# Minibinder variants against a putative pyridoxamine 5'-phosphate oxidase-related protein

Target, from Actinomycetes (possibly one domain of the protein): MITAMTVALPETARNLIDNPTYVVLTTINQDGTPQSTPIWVKRDGEDVLFSTVRGRQKTRNMERDARVSICGYDPAQPYSYFTVEGTVDLRDDEGDLISELSFKYANEPWTADGPDVVRVVCRLTPTHVISR

Starting minibinder, 67 residues: SEEEERARRFHAEFVRSRRERLEAEGLPPDSDTLSDEELALAAAVMHYMMKNKALANEVMGDFFHFL

Here is the predicted structure of the unmutated complex.
Amino acid sequence: MITAMTVALPETARNLIDNPTYVVLTTINQDGTPQSTPIWVKRDGEDVLFSTVRGRQKTRNMERDARVSICGYDPAQPYSYFTVEGTVDLRDDEGDLISELSFKYANEPWTADGPDVVRVVCRLTPTHVISR
Amino acid sequence: SEEEERARRFHAEFVRSRRERLEAEGLPPDSDTLSDEELALAAAVMHYMMKNKALANEVMGDFFHFL
Repeated sequence: MITAMTVALPETARNLIDNPTYVVLTTINQDGTPQSTPIWVKRDGEDVLFSTVRGRQKTRNMERDARVSICGYDPAQPYSYFTVEGTVDLRDDEGDLISELSFKYANEPWTADGPDVVRVVCRLTPTHVISR
Repeated sequence: SEEEERARRFHAEFVRSRRERLEAEGLPPDSDTLSDEELALAAAVMHYMMKNKALANEVMGDFFHFL
């Protein structure tokens, strides 16, 4: 089990995460190289939540190595940005996180999943935060 | 606006560049991978999606595989 000192999200990171800011998630491939993809996020206290699907490369990466980072910025004010590093915990989604995120970013429910999709809640616990 | 026009050009370039790469690599259109160039184009489009809901609704489908 990874037990790390968690850190609070500074105000810049909280504000960007609380708005519909698109962020880039970076996960660690089996060969140690990074894989980066865009995601939707929301905050739960000091944790950051995002949704994925079983079988994706990013999901397999996180199942093998829980270390991740996310980075987001306001392109209109590019010096206002955050980077959050931490560890992720994955749980089968018993709610509807992807629709919550869809309402936050697009103001409509999520209907794009096919019948075989298995949604997963990713809970990122921050261990290091840089923000401006 | 100039910003909206630029965002639409980035989106068109993203779609074309991604389609060409996926075809060249023999990958399905719903692949969850991005090249560095595709990631940069996606980030540029997503910036304007934050500011323009109509644009976001119009182009969001091209990002579903990452969400």

The target site included a strand running from Q35 to I39, the nearby R56, Q57 and K58, and loops bearing Y22, W40, P75 and W110. The binder met it with its second and third helices, the loop preceding helix 2, and its terminal residue. All structures and binding outcomes here were computed, and none was measured.

Step 1. L67S gave a large predicted loss against the starting design, the first incumbent. The binder's terminal leucine had rested against target I39, W40 and W110 while its backbone hydrogen-bonded to R56 and R119. The variant could not be placed reliably, probably because serine is too small and polar for that hydrophobic pocket.

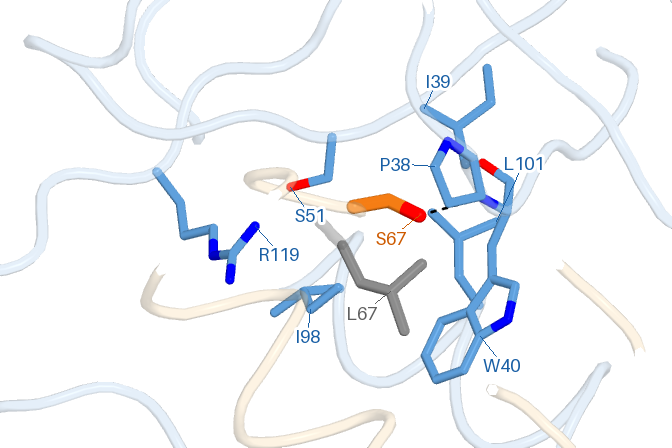
L67S near target I39, W40 and R119, with the old side chain gray, the new one orange and target residues blue. The close-ups each come from a single predicted structure, whose polar contacts are dashed; a bond that most other predictions lack is treated as absent in the text.

Step 2. With F66I, predicted affinity fell. F66, in helix 3, had contacted target T37 and P38 and made a backbone hydrogen bond to K58. No dependable pose emerged for isoleucine, whose β-branched shape may fit this helical position poorly.

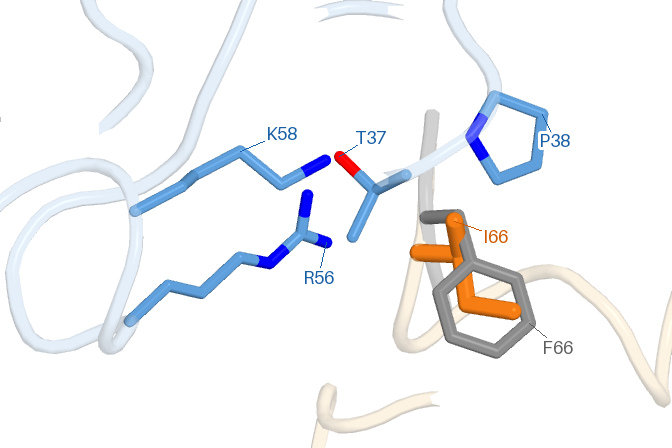
F66I beside target T37, P38 and K58.

Step 3. K51G/K53L was predicted to bind more weakly. K51, in helix 2, had no steady target contact, while K53, in helix 3, had hydrogen-bonded to the backbone of target A106. Glycine may have loosened the helix, but the pose was uncertain and neither mutation was isolated.

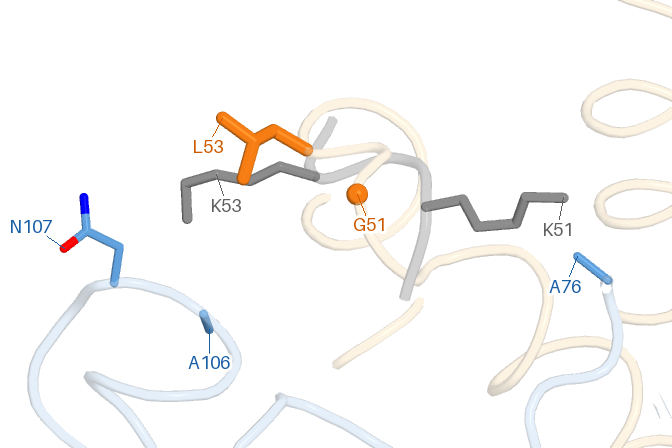
K51G/K53L laid onto the earlier design's pose, near target A76, A106 and N107.

Step 4. L55F brought a predicted gain and became the incumbent. Neither side chain at this helix 3 position touched the target consistently, so local contacts did not explain the result. Elsewhere, binder D32 gained a hydrogen bond to target Q35, suggesting an indirect effect.

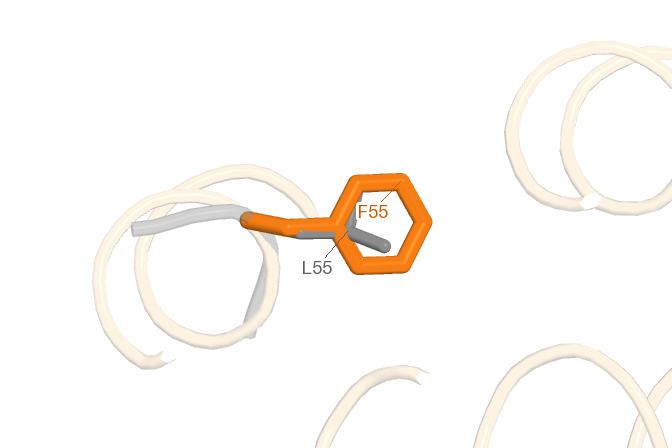
L55F, with the old binder laid onto the new pose and no target residue close enough to draw.

Step 5. Predicted affinity rose sharply with H47N/M50L, and both helix 2 mutations were carried forward. N47 kept histidine's contact with target P75. L50 reached target P20 and Y22, where the incumbent's methionine had met only P20. Better hydrophobic packing against the tyrosine ring is plausible, although the gain belonged to the pair.

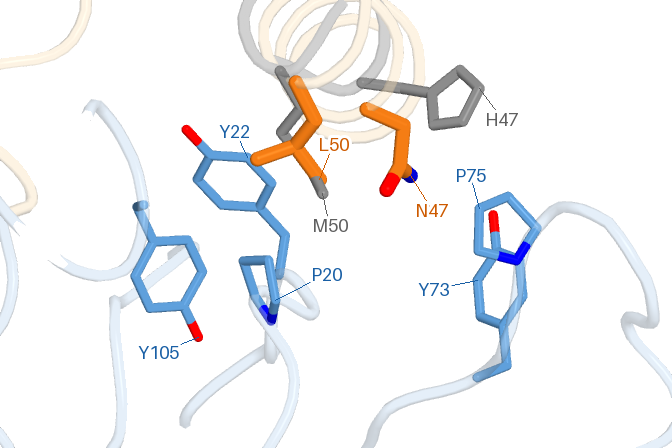
H47N/M50L among target P20, Y22, Y73 and P75.

Step 6. L39P/M49Q was predicted to be severely damaging. In helix 2, L39 had lain against target V24, S36 and T37, while M49 only grazed Y22. The variant had no reliable pose. Proline may have distorted the helix, but its effect was not separated from glutamine's.

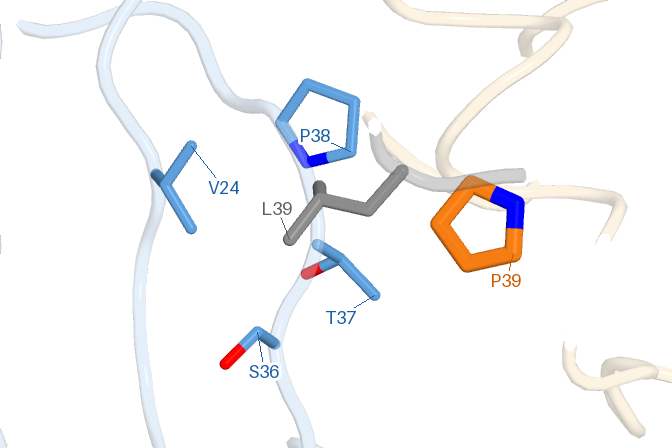
L39P beside target V24, S36 and T37.

Step 7. L39W/M60W produced a large predicted loss. It replaced the leucine facing target V24, S36 and T37 and the helix 3 methionine lying on target W40. The complex could not be modelled with confidence; either tryptophan, or both, may have been too bulky.

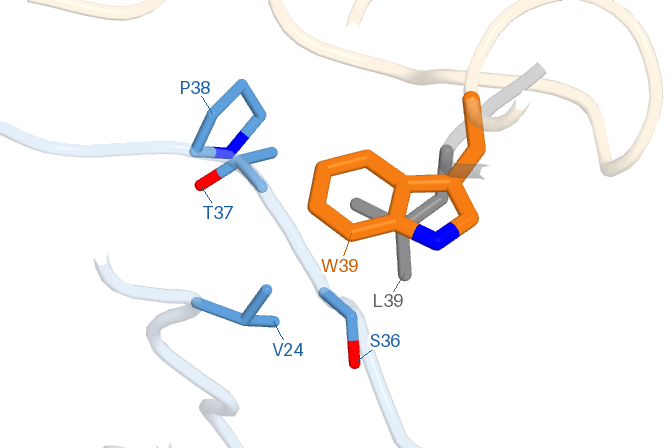
L39W beside target V24, S36 and T37.

Step 8. L50F was predicted to bind far more weakly. Phenylalanine still touched target P20 but no longer Y22. Binder L39 also lost target S36 and T37, and binder D32 lost a hydrogen bond to Q35, as though the larger ring had shifted the binder.

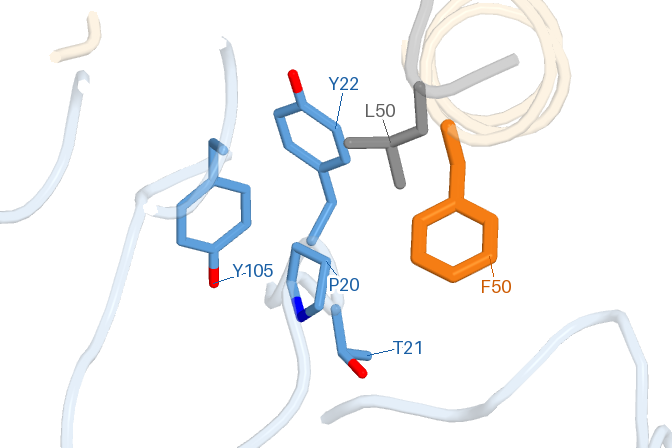
L50F near target P20, T21 and Y22.

Step 9. D32W lowered predicted affinity steeply. This loop aspartate had hydrogen-bonded to target Q35 and the backbone of Q57 and K58. Tryptophan kept only a backbone bond to Q35 and contact with R56, and binder L39 and L67 lost contacts too. An indole cannot accept hydrogen bonds as a carboxylate does, which probably mattered here.

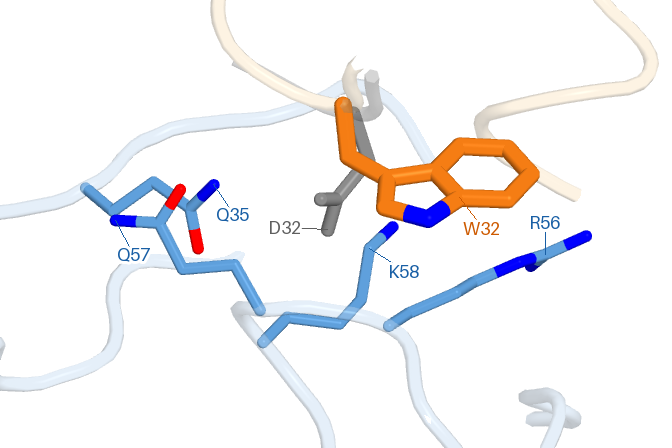
D32W among target Q35, R56, Q57 and K58.

Step 10. D32T also gave a large predicted loss. Threonine touched only target R56, and binder F64 lost its backbone bond to that residue. A new hydrogen bond from binder N47 to target Y73 did not compensate. Being small and polar was apparently not enough at position 32.

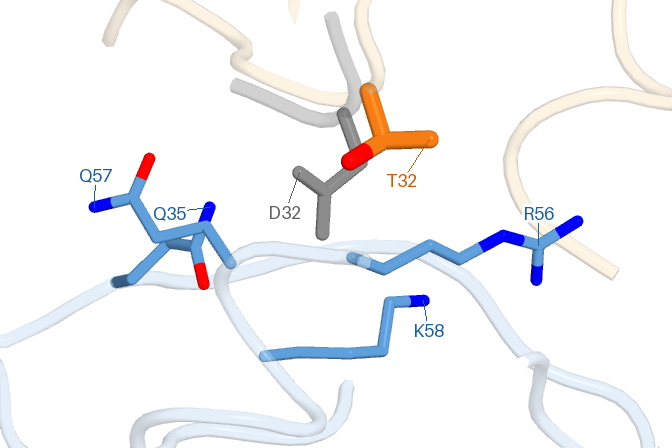
D32T among target Q35, R56, Q57 and K58.

Step 11. A43L was predicted to bind much more tightly and became the incumbent. Alanine, in helix 2, had made no lasting target contact; leucine reached target V24, probably filling a hydrophobic gap. Binder D32 also gained contact with target K58, while binder L39 gave up S36.

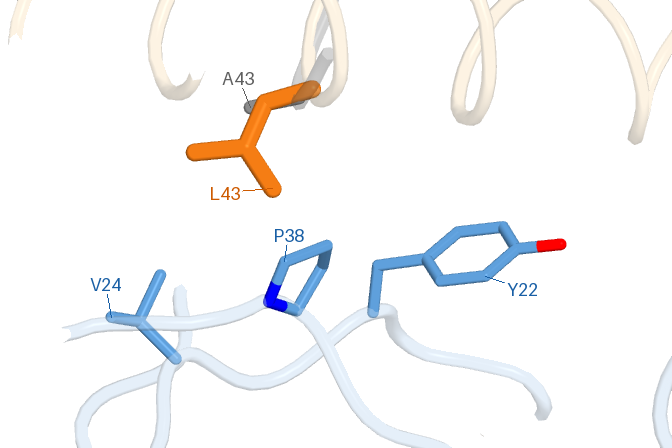
A43L near target Y22, V24 and P38.

Step 12. K53R left predicted affinity about level, and the incumbent stayed. Lysine's hydrogen bond to the backbone of target A106 gave way to a glancing contact with N107, suggesting that the bond contributed little.

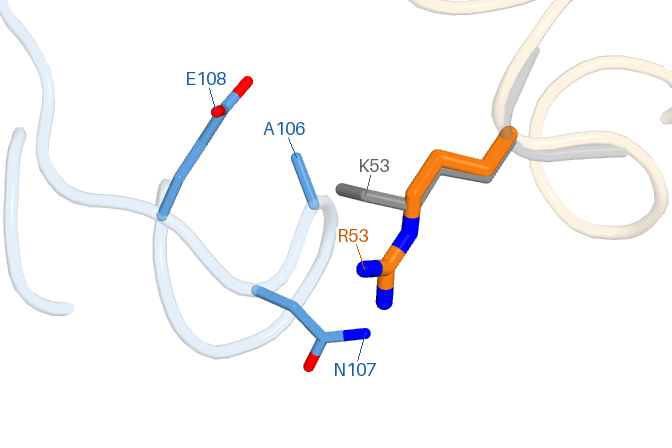
K53R beside target A106, N107 and E108.

Step 13. D32H was predicted to be damaging. Histidine retained contact with target R56 but none of the hydrogen bonds to Q35, Q57 or K58, and binder F64 lost its backbone bond to R56. Like tryptophan and threonine, it seemed unable to stand in for the carboxylate.

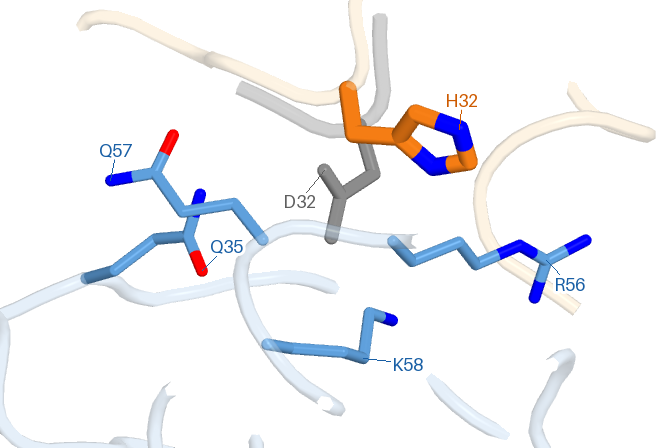
D32H among target Q35, R56, Q57 and K58.

Step 14. F64Y/F66Q was predicted to be tolerated, without displacing the incumbent. In helix 3, Y64 still lay against target W110 and A112, Q66 still met T37 and P38, and their backbone bonds to R56 and K58 persisted. Binder L39 gained contacts while D32 and L34 lost some. In this pairing, position 66 did not appear to need a ring.

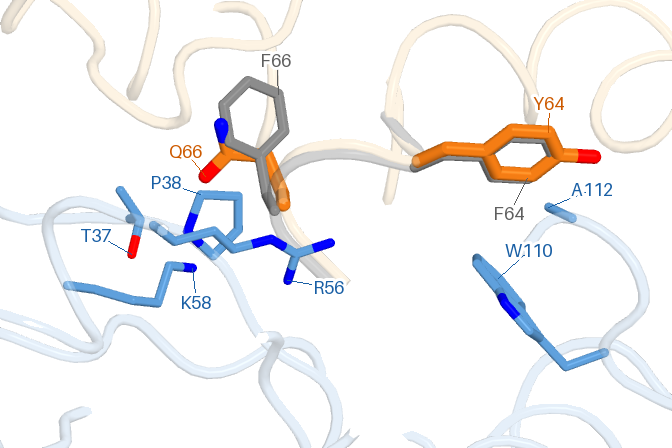
F64Y/F66Q near target T37, P38, W110 and A112.

Step 15. Predicted affinity fell sharply with L34F/L43F. In the binder loop, F34 kept target T37 but lost P38, while F43 added Y22 and Y73 to its V24 contact. Binder D32 lost hydrogen bonds to target Q35 and K58. The added bulk may have displaced the loop, though neither mutation could be blamed alone.

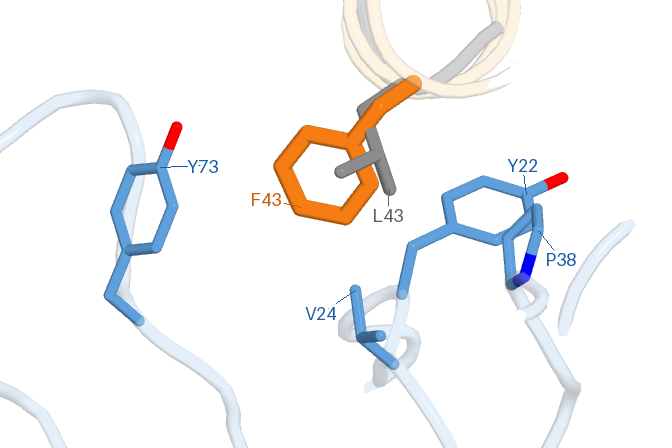
L43F among target Y22, V24, P38 and Y73.

Step 16. K53R/F64M made little predicted difference and was not kept. R53 touched target A106 and preserved the hydrogen bond to its backbone. M64 reproduced phenylalanine's contacts with target W110, A112 and R56, so a flexible hydrophobic chain seemed adequate there.

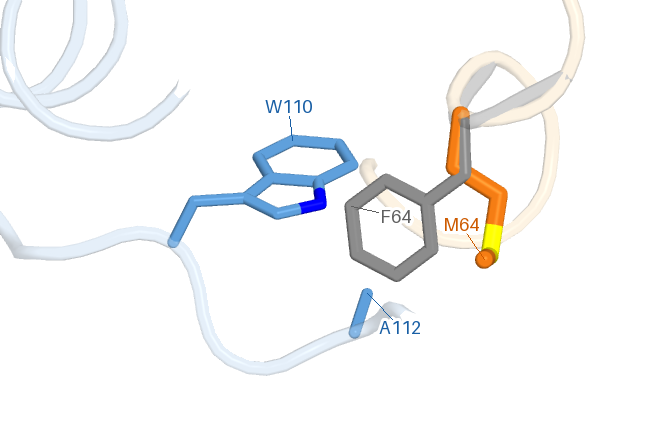
F64M beside target W110 and A112.

Step 17. H65F was predicted to be neutral, leaving the incumbent in place. This helix 3 residue bonded to target R56 through its backbone before and after, which probably explains the tolerance. Binder L39 and L43 picked up target P38 without evident benefit.

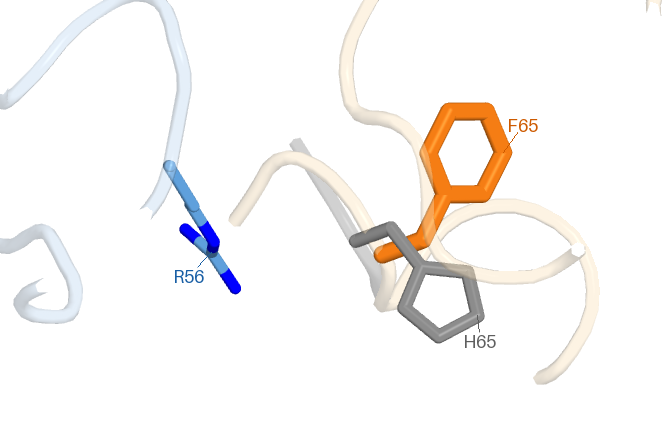
H65F beside target R56.

Step 18. L34R led to a predicted loss. The loop leucine had covered target T37 and P38, whereas arginine found no steady partner, although binder L39 gained P38. A charged side chain likely suited this largely nonpolar patch poorly.

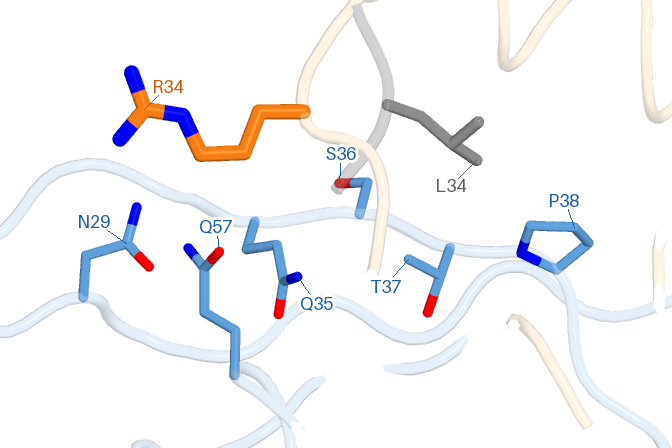
L34R near target Q35, T37 and P38.

Step 19. L67I was predicted to be tolerated, and the incumbent was retained. Isoleucine kept the contacts with target I39, W40 and W110 and the backbone bonds to R56 and R119, while binder M60 gained W110. Set beside L67S, this suggested that hydrophobic bulk mattered more than exact branching.

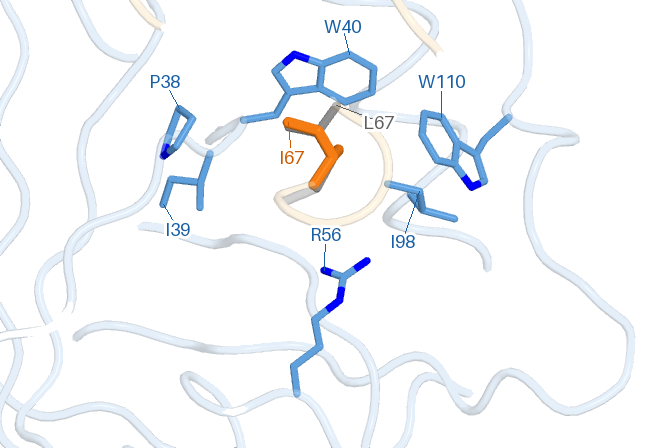
L67I among target I39, W40, R56 and W110.

The best design was the incumbent from step 11, carrying A43L/H47N/M50L/L55F. It had a confidently modelled interface and was predicted to bind far more tightly than the start.

Final sequence: SEEEERARRFHAEFVRSRRERLEAEGLPPDSDTLSDEELALALAVMNYMLKNKAFANEVMGDFFHFL

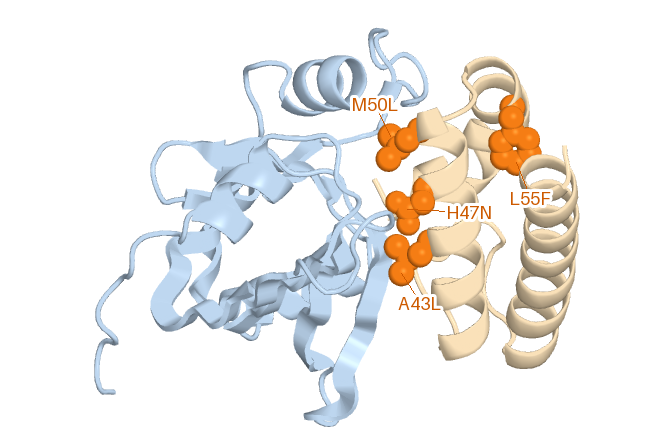
The final complex, with the target pale blue, the binder pale orange and side chains that differ from the start as orange spheres.

Against this target, the predictions favored a polar anchor supported by closely fitted hydrophobic side chains. The anchor was binder D32, hydrogen-bonded to target Q35 and the backbone of Q57 and K58. Leucine suited binder positions 34, 39, 43 and 50, along the target surface formed by P20, Y22, V24, T37 and P38. Position 67 called for leucine or isoleucine against target I39, W40 and W110. Binder F55 was predicted to be advantageous without steady target contact, and N47 was favored in combination with L50.

Binder positions 64 to 66 hydrogen-bonded through their backbone and accepted several side chains, though not isoleucine at 66. The predictions argued against replacing D32, and against arginine at 34, phenylalanine at 50 and serine at 67. They also disfavored proline or tryptophan at 39, tryptophan at 60, phenylalanine at 34 and 43, and K51G/K53L, although that evidence came only from paired mutations.